Student: The target is the bacterial FAD assembly factor SdhE: MNTQAPEHVDDLRRRLMYQSDHRGTKEMDIILGRFARDYVPDFSAEELADYANVLQLNDVDLYNWVTGQATPPANVVTPVLRKLLDHQPFDR

The starting binder is a nanobody, numbered sequentially along its chain: QLQLVESGGGLVQAGGSLRLSCTASGSTYVMGWFRQGPGKEREFVAYIRVGSGSTYYADSVKGRFTISRDNAKNTLYLQMNSLKSEDTAVYYCAAKSLGNVGKSVWGKGTRVTVSS

The predicted pose of the binder on its target:
């Protein structure tokens, strides 16, 4: 039985901020990094867990959904994924 | 290079209406309107996602302004109804293309003046 303690909320928040900026492509670093800077500092623990799952999705799928080239299946869309898809993408 | 050309600004009485247009020279996945009033910072007005057609509005314009797009003309519109003096601003079209998600492209702006 694998009984690991939950990651501390502050550690999870820091890890998700880092992962958002380090996706491995310029496009995904920009898309997810900007979203994370706007939202992740204020996420609840539930929202952080949701976002952790979003970041495990395929980046090609995320890119295509964010840019409107494909529509995510309804059963994949979570509250945080919805926020990502709706995020205002313009620089100030 | 993606280029945006706005039109439709002008002088209008309070309570009146105007429609702004913005024609894009290439593919976009999101387009929007921002405005900058005298002595103020540029603020978000509305945007539309090209693929889904989903629209989003600032609270200050919700119910009065409608963003829309004509896909065949590659043209973004902002229908502004029930105009108020606080709507006086230079209105800027903004867009992003699939080839450059890191940078927004901005138009030169079109001036809207709402007189009382």
């Amino acid at each position: 039985m694998n009984t690991q303690a939950p990651e501390h909320v502050d550690d999870l928040r820091r890890r998700l901020m880092y992962q958002s900026d380090h996706r491995g492509t310029k496009e995904m670093d920009i898309i997810l990094g900007r979203f994370a800077r706007d939202y992740v500092p204020d996420f609840s623990a539930e929202e952080l867990a949701d976002y952790a799952n979003v970041l495990q999705l395929n980046d090609v799928d995320l890119y295509n959904w964010v840019t409107g080239q494909a529509t995510p299946p309804a059963n994949v869309v979570t509250p945080v994924l919805r926020k990502l898809l709706d995020h205002q993408p313009f620089d100030r | 290079q993606l280029q945006l050309v706005e039109s439709g600004g002008g002088l209008v009485q309070a309570g009146g209406s105007l429609r702004l247009s913005c024609t894009a020279s290439g593919s976009t996945y999101v387009m929007g309107w921002f405005r900058q009033g005298p002595g103020k910072e540029r603020e978000f007005v509305a945007y539309i996602r090209v693929g889904s057609g989903s629209t989003y509005y600032a609270d200050s314009v919700k119910g009065r302004f409608t963003i829309s797009r004509d896909n065949a003309k590659n043209t973004l519109y902002l229908q502004m109804n029930s105009l108020k003096s606080e709507d006086t601003a230079v209105y800027y079209c903004a867009a992003k293309s699939l080839g450059n998600v890191g940078k927004s492209v901005w138009g030169k702006g079109t001036r809207v003046t709402v007189s009382s």

Where do they meet?

Tutor: Around the target's C-terminal tail and its Y63 to Q69 stretch. Binder V30, F34, Y47, A94 and K96 surround the tail's F90, while binder Y29 and L98 rest against target T67. Every binding verdict here is a prediction from a modelled interface, with neither structures nor outcomes measured. Each mutant is made from, and compared with, the best design so far, called the reference.

Student: Do K96L, L98R and V101I undermine what the reference does well?

Tutor: No, predicted binding keeps pace, and the reference stays. Binder L96 removes a positive charge near target R34 but gives up a hydrogen bond to the P89 backbone, effects that may cancel. R98 bonds to target T67 instead of Y63, and I101 adds target I31.

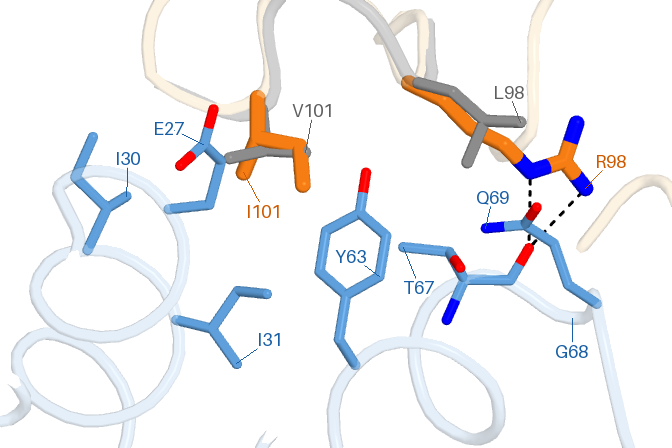
V101I and L98R near target E27, I31 and T67, with old side chains gray, new ones orange and target residues blue. These views use one predicted model apiece and draw its polar contacts as dashes; the discussion ignores those that don't recur across predictions.

Student: Would you expect K96L, L98R and G102A to help?

Tutor: No, predicted engagement seems unaffected. L96 makes the same trade, and R98 keeps leucine's contacts. A102 settles against target I30 and forms a backbone hydrogen bond with R34, without evident net benefit.

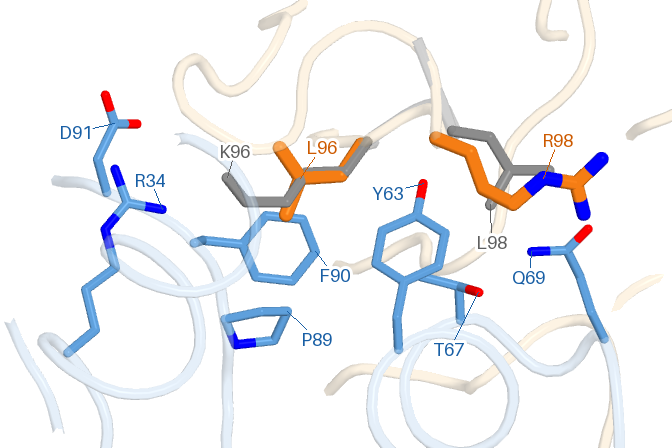
L98R and K96L near target R34, T67 and P89.

Student: Are V30I, G51E and L98F likely to hurt the interaction?

Tutor: Yes, they likely hurt it. Binder V30 originally touches target P89 and F90, and L98 touches target T67 and Q69. Larger residues may crowd these spots, but the mutant cannot be placed reliably, so the cause is unclear.

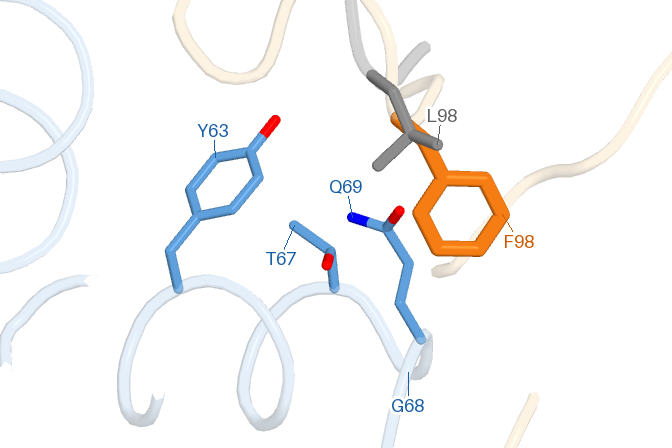
L98F near target Y63, T67 and Q69.

Student: Is the A94Y mutant worse at binding than the reference?

Tutor: No, they are predicted to be comparable. Tyrosine meets target F90 as alanine does. Binder F44 gains contact with that ring while V30 and K96 lose it, suggesting that the packing merely rearranges.

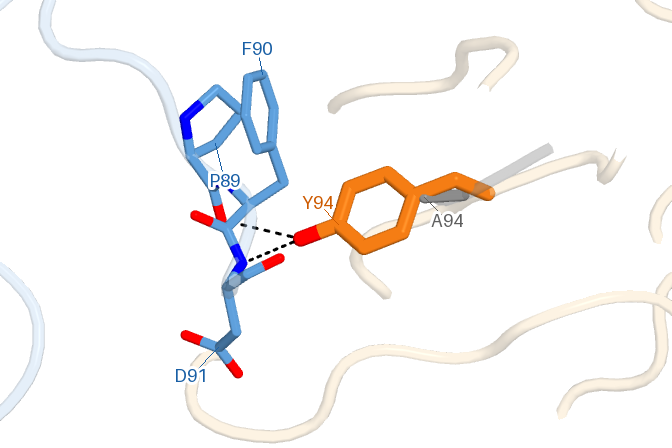
A94Y near target P89, F90 and D91.

Student: What would you anticipate from Y47F?

Tutor: A predicted improvement, making this the new reference. Tyrosine hydrogen-bonds to the backbone of target D86 and Q88. Phenylalanine gives up those bonds but lies along the whole run from D86 to F90. Losing the hydroxyl probably lets the ring sit more snugly and spares the cost of stripping water from a polar group.

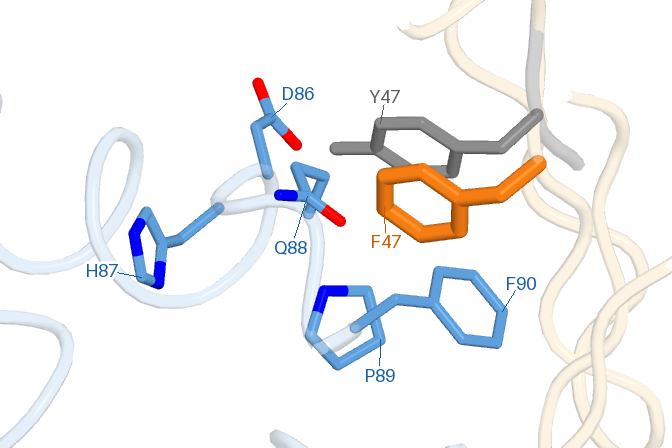
Y47F beside target D86 through F90.

Student: How would G51K, A94W and V101H change engagement?

Tutor: They greatly weaken it in the prediction. Small binder residues beside target G68, F90 and E27 all become larger, and no dependable binding arrangement emerges. The blame cannot be divided among them.

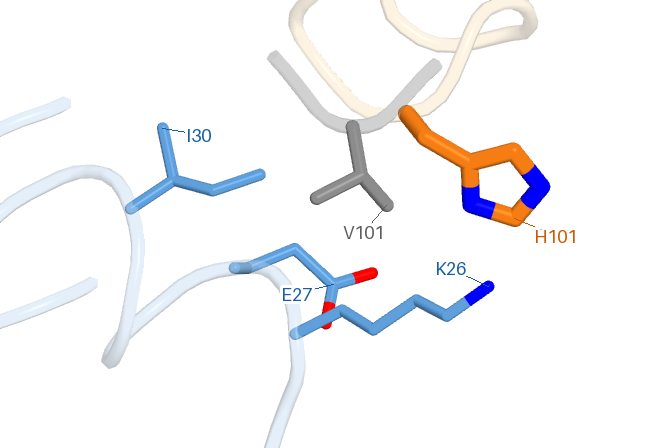
V101H near target K26, E27 and I30.

Student: Do K96Y and V101I undermine the reference?

Tutor: Yes, predicted binding falls sharply, leaving the new contacts uncertain. Binder K96 normally bonds to the target P89 backbone and touches F90. Since V101I and leucine at 96 are tolerated earlier, the bulky ring at 96 is the likelier problem.

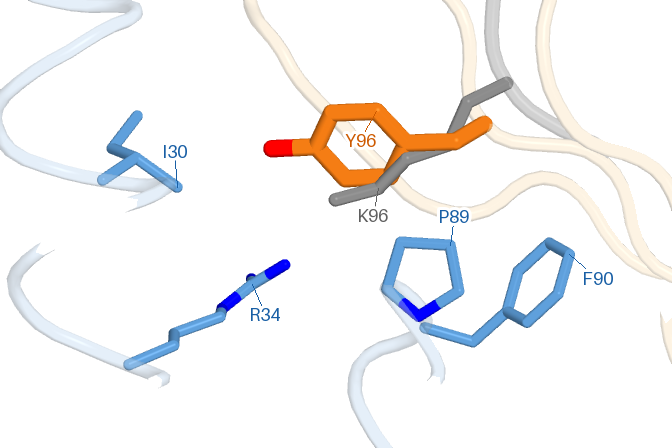
K96Y near target R34, P89 and F90.

Student: Would you expect Y29F, F47Y and G102A to help?

Tutor: No, they should hinder engagement. Restoring the hydroxyl at 47 plausibly undoes the earlier gain along the target's tail, though binder Y29, against target T67, also changes. There is no trustworthy structure to settle it.

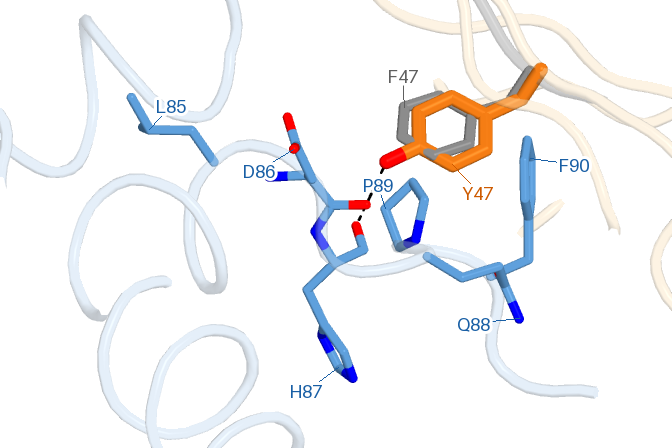
F47Y beside target L85 through F90.

Student: Are V30F and Y56R likely to hurt?

Tutor: Yes, weaker binding is expected. Arginine replacing Y56 might seem suited to the acidic target D86, but phenylalanine may be too large where binder V30 meets target P89 and F90. The complex is too uncertain to confirm either idea.

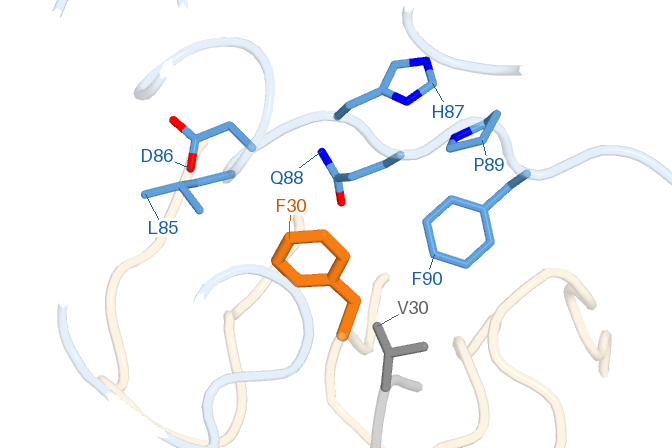
V30F near target D86, P89 and F90.

Student: Is the mutant with V101T and G102R a worse binder?

Tutor: No, the predictions are comparable. Binder 101 switches from target E27 to Y63. R102 reaches target K26, E27 and I30, far more than glycine does, but repulsion from K26 may offset that packing.

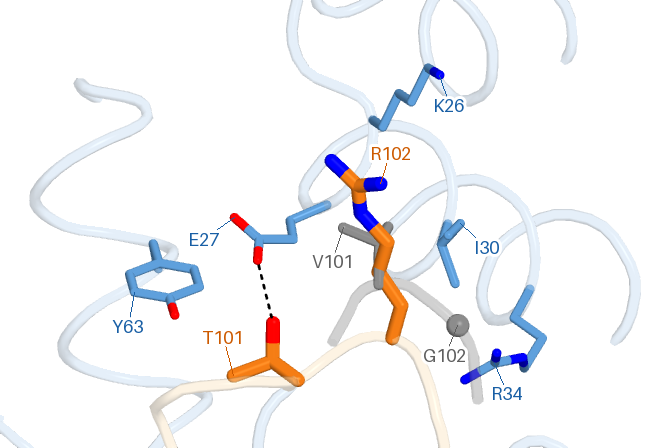
G102R and V101T near target K26, E27 and Y63.

Student: What outcome would you anticipate for Y29I?

Tutor: A decline in predicted binding. Tyrosine rests on target T67, whereas the isoleucine mutant finds no convincing placement. Its branched side chain may fit this binder loop poorly.

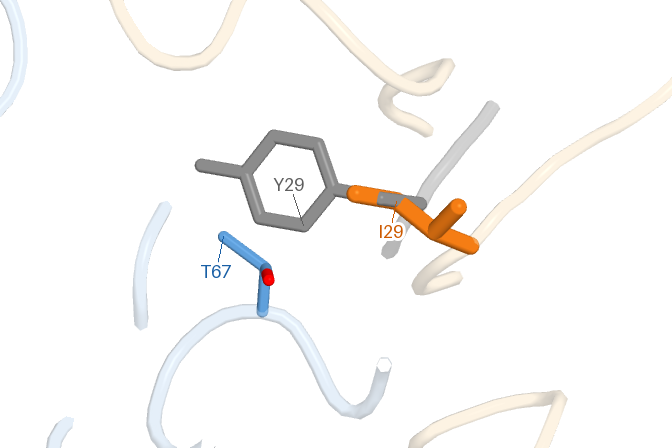
Y29I near target T67.

Student: How would F47D, L98V and G102E change engagement?

Tutor: They leave modelled engagement about unchanged, though the binder shifts. D47 only grazes the target's tail, while E102 forms a salt bridge with target K26 and V98 gains a backbone bond to target Y63. Those gains may compensate for the missing ring. The reference keeps F47.

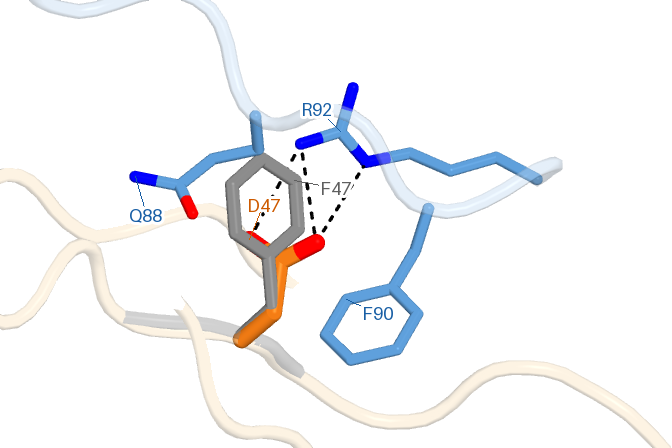
F47D near target Q88, F90 and R92.

Student: Does G32M undermine the reference?

Tutor: Yes, severely, according to the prediction. Binder G32 just brushes target F90, and with methionine no reliable complex appears. Glycine probably leaves room that the target's ring or neighbouring binder side chains need.

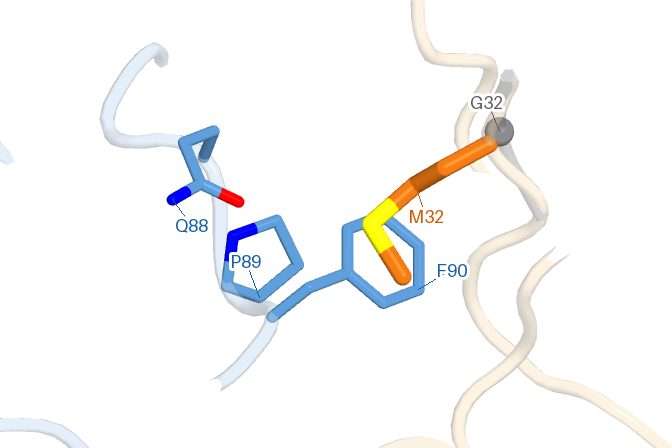
G32M near target Q88, P89 and F90.

Student: Would you expect Y29N and G51A to help?

Tutor: No, computed engagement is much the same. Neither new residue holds a lasting target contact, and binder R49 takes over from Y29 and L98 against target T67. The ring at 29 thus looks dispensable here, so isoleucine's trouble may be its own shape.

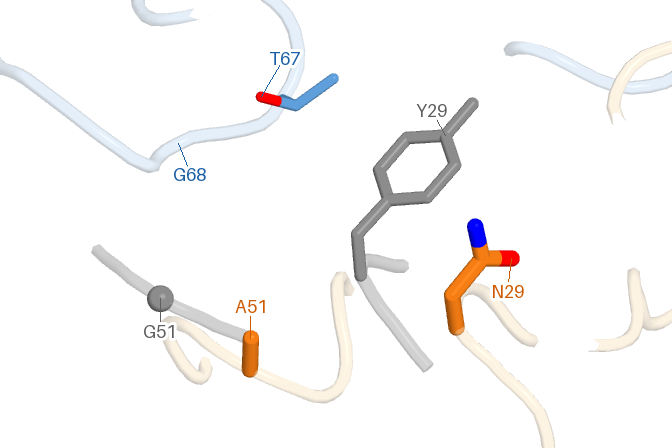
Y29N and G51A near target T67 and G68.

Student: Are M31H, L98F and S104H likely to hurt?

Tutor: Yes, a large loss is predicted. The changes put at risk S104's hydrogen bonds to target D91 and L98's packing against target T67 and Q69, while binder M31 has little direct contact. Without a credible structure, none can be singled out.

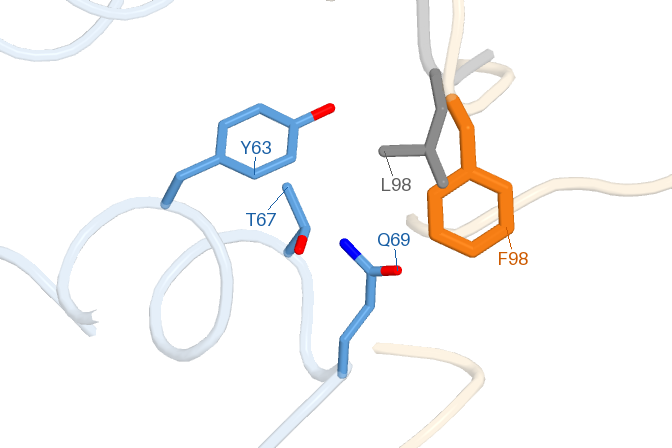
L98F near target Y63, T67 and Q69.

Student: Is the mutant with R49K, S52F and S104T worse at binding?

Tutor: No, it is predicted to be better, and all three enter the reference. K49 keeps arginine's bonds to the target backbone at V66 and L85 and adds W65; its compact charged tip may suit carbonyls at helix ends. F52 trades a backbone bond with target G68 for contact with A70. T104 still bonds to target D91 and also touches F90. Any of these could contribute.

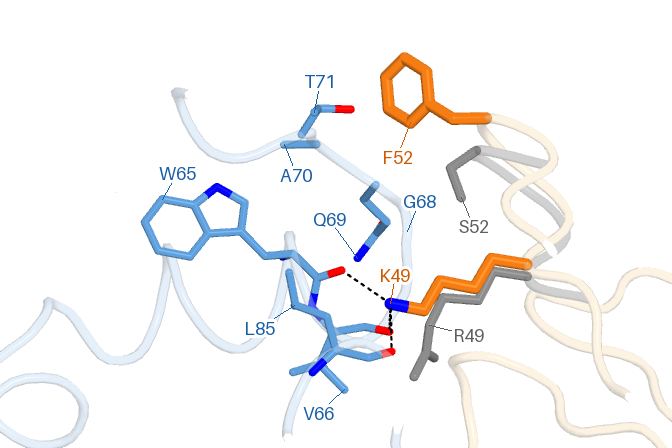
R49K and S52F near target W65, V66, A70 and L85.

Student: What would you anticipate from G51K and G99R?

Tutor: A large predicted improvement, so both are carried forward. Where glycine scarcely reaches target G68, K51 lies against Q69 and hydrogen-bonds to its backbone. R99 has no persistent target contact, making K51 the more visible explanation, though neither is tested alone. The earlier loss involving G51K may therefore reflect its companions or the older reference.

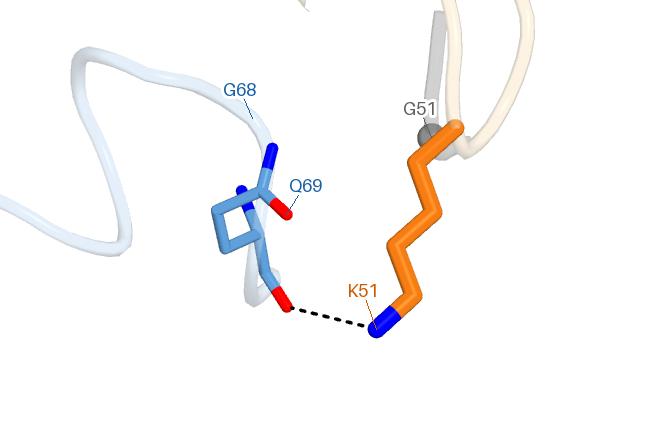
G51K near target G68 and Q69.

Student: How would G32Y, A94I and T104R change engagement?

Tutor: They are predicted to weaken it drastically, with no clear bound arrangement. All three enlarge residues bordering target F90. Crowding is plausible, and G32M's result makes position 32 a particular suspect.

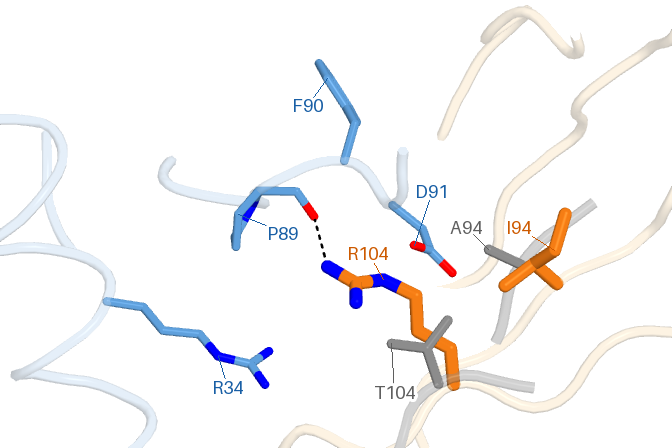
T104R and A94I near target R34, F90 and D91.

Student: Do F47E and K51Q undermine the reference?

Tutor: Yes, predicted binding is far worse. E47 retains only target Q88 and F90 from the ring's broad footprint. Q51 touches target G68 but loses the Q69 bond, and binder K49 loses its bond to target V66. Both patches suffer, so either change could matter.

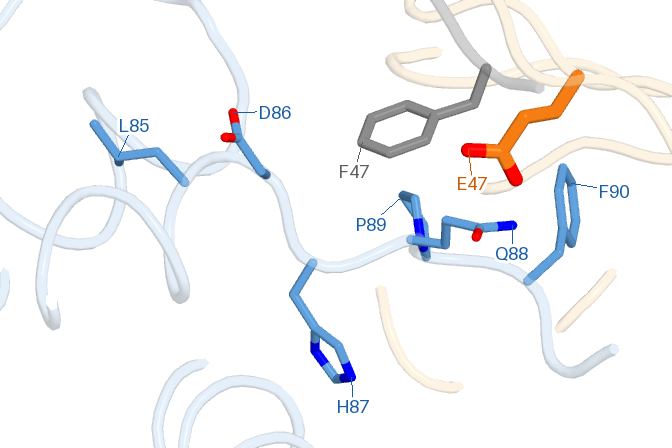
F47E beside target L85 through F90.

Student: Which design comes out best overall?

Tutor: The one carrying Y47F, R49K, G51K, S52F, G99R and S104T, with a confidently modelled interface and far better predicted binding than the start: QLQLVESGGGLVQAGGSLRLSCTASGSTYVMGWFRQGPGKEREFVAFIKVKFGSTYYADSVKGRFTISRDNAKNTLYLQMNSLKSEDTAVYYCAAKSLRNVGKTVWGKGTRVTVSS

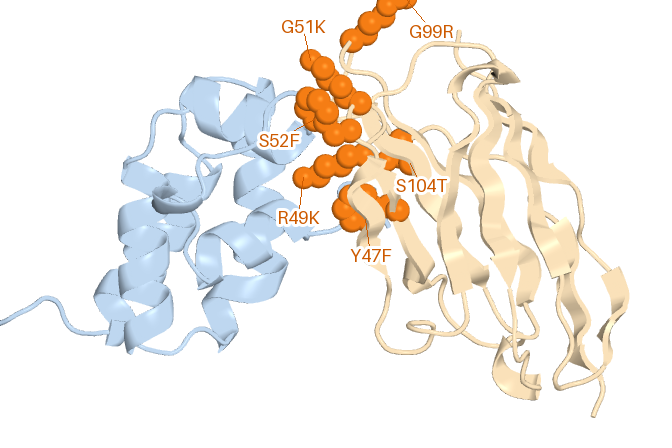
The final complex, with the target pale blue, the binder pale orange and side chains that differ from the start as orange spheres.

Student: What does this target want from a binder?

Tutor: The predictions favor a largely nonpolar cradle for target P89 and F90, built from binder V30, F34, F47 and A94, with G32 leaving space. Binder K96 and T104 add hydrogen bonds to the tail's backbone. They also favor designs with lysines at 49 and 51, donating bonds to the backbone of target V66, L85 and Q69, flanked by hydrophobic packing from binder F52 and L98.

They argue against methionine at 32, isoleucine at 29 and the tyrosine hydroxyl at 47. Aromatic replacements at binder 30, 96 and 98 also fare poorly, though only ever alongside other changes. An acid at 47 is risky, breaking even only with new contacts elsewhere, and extra contacts from 101 and 102 bring no clear predicted gain.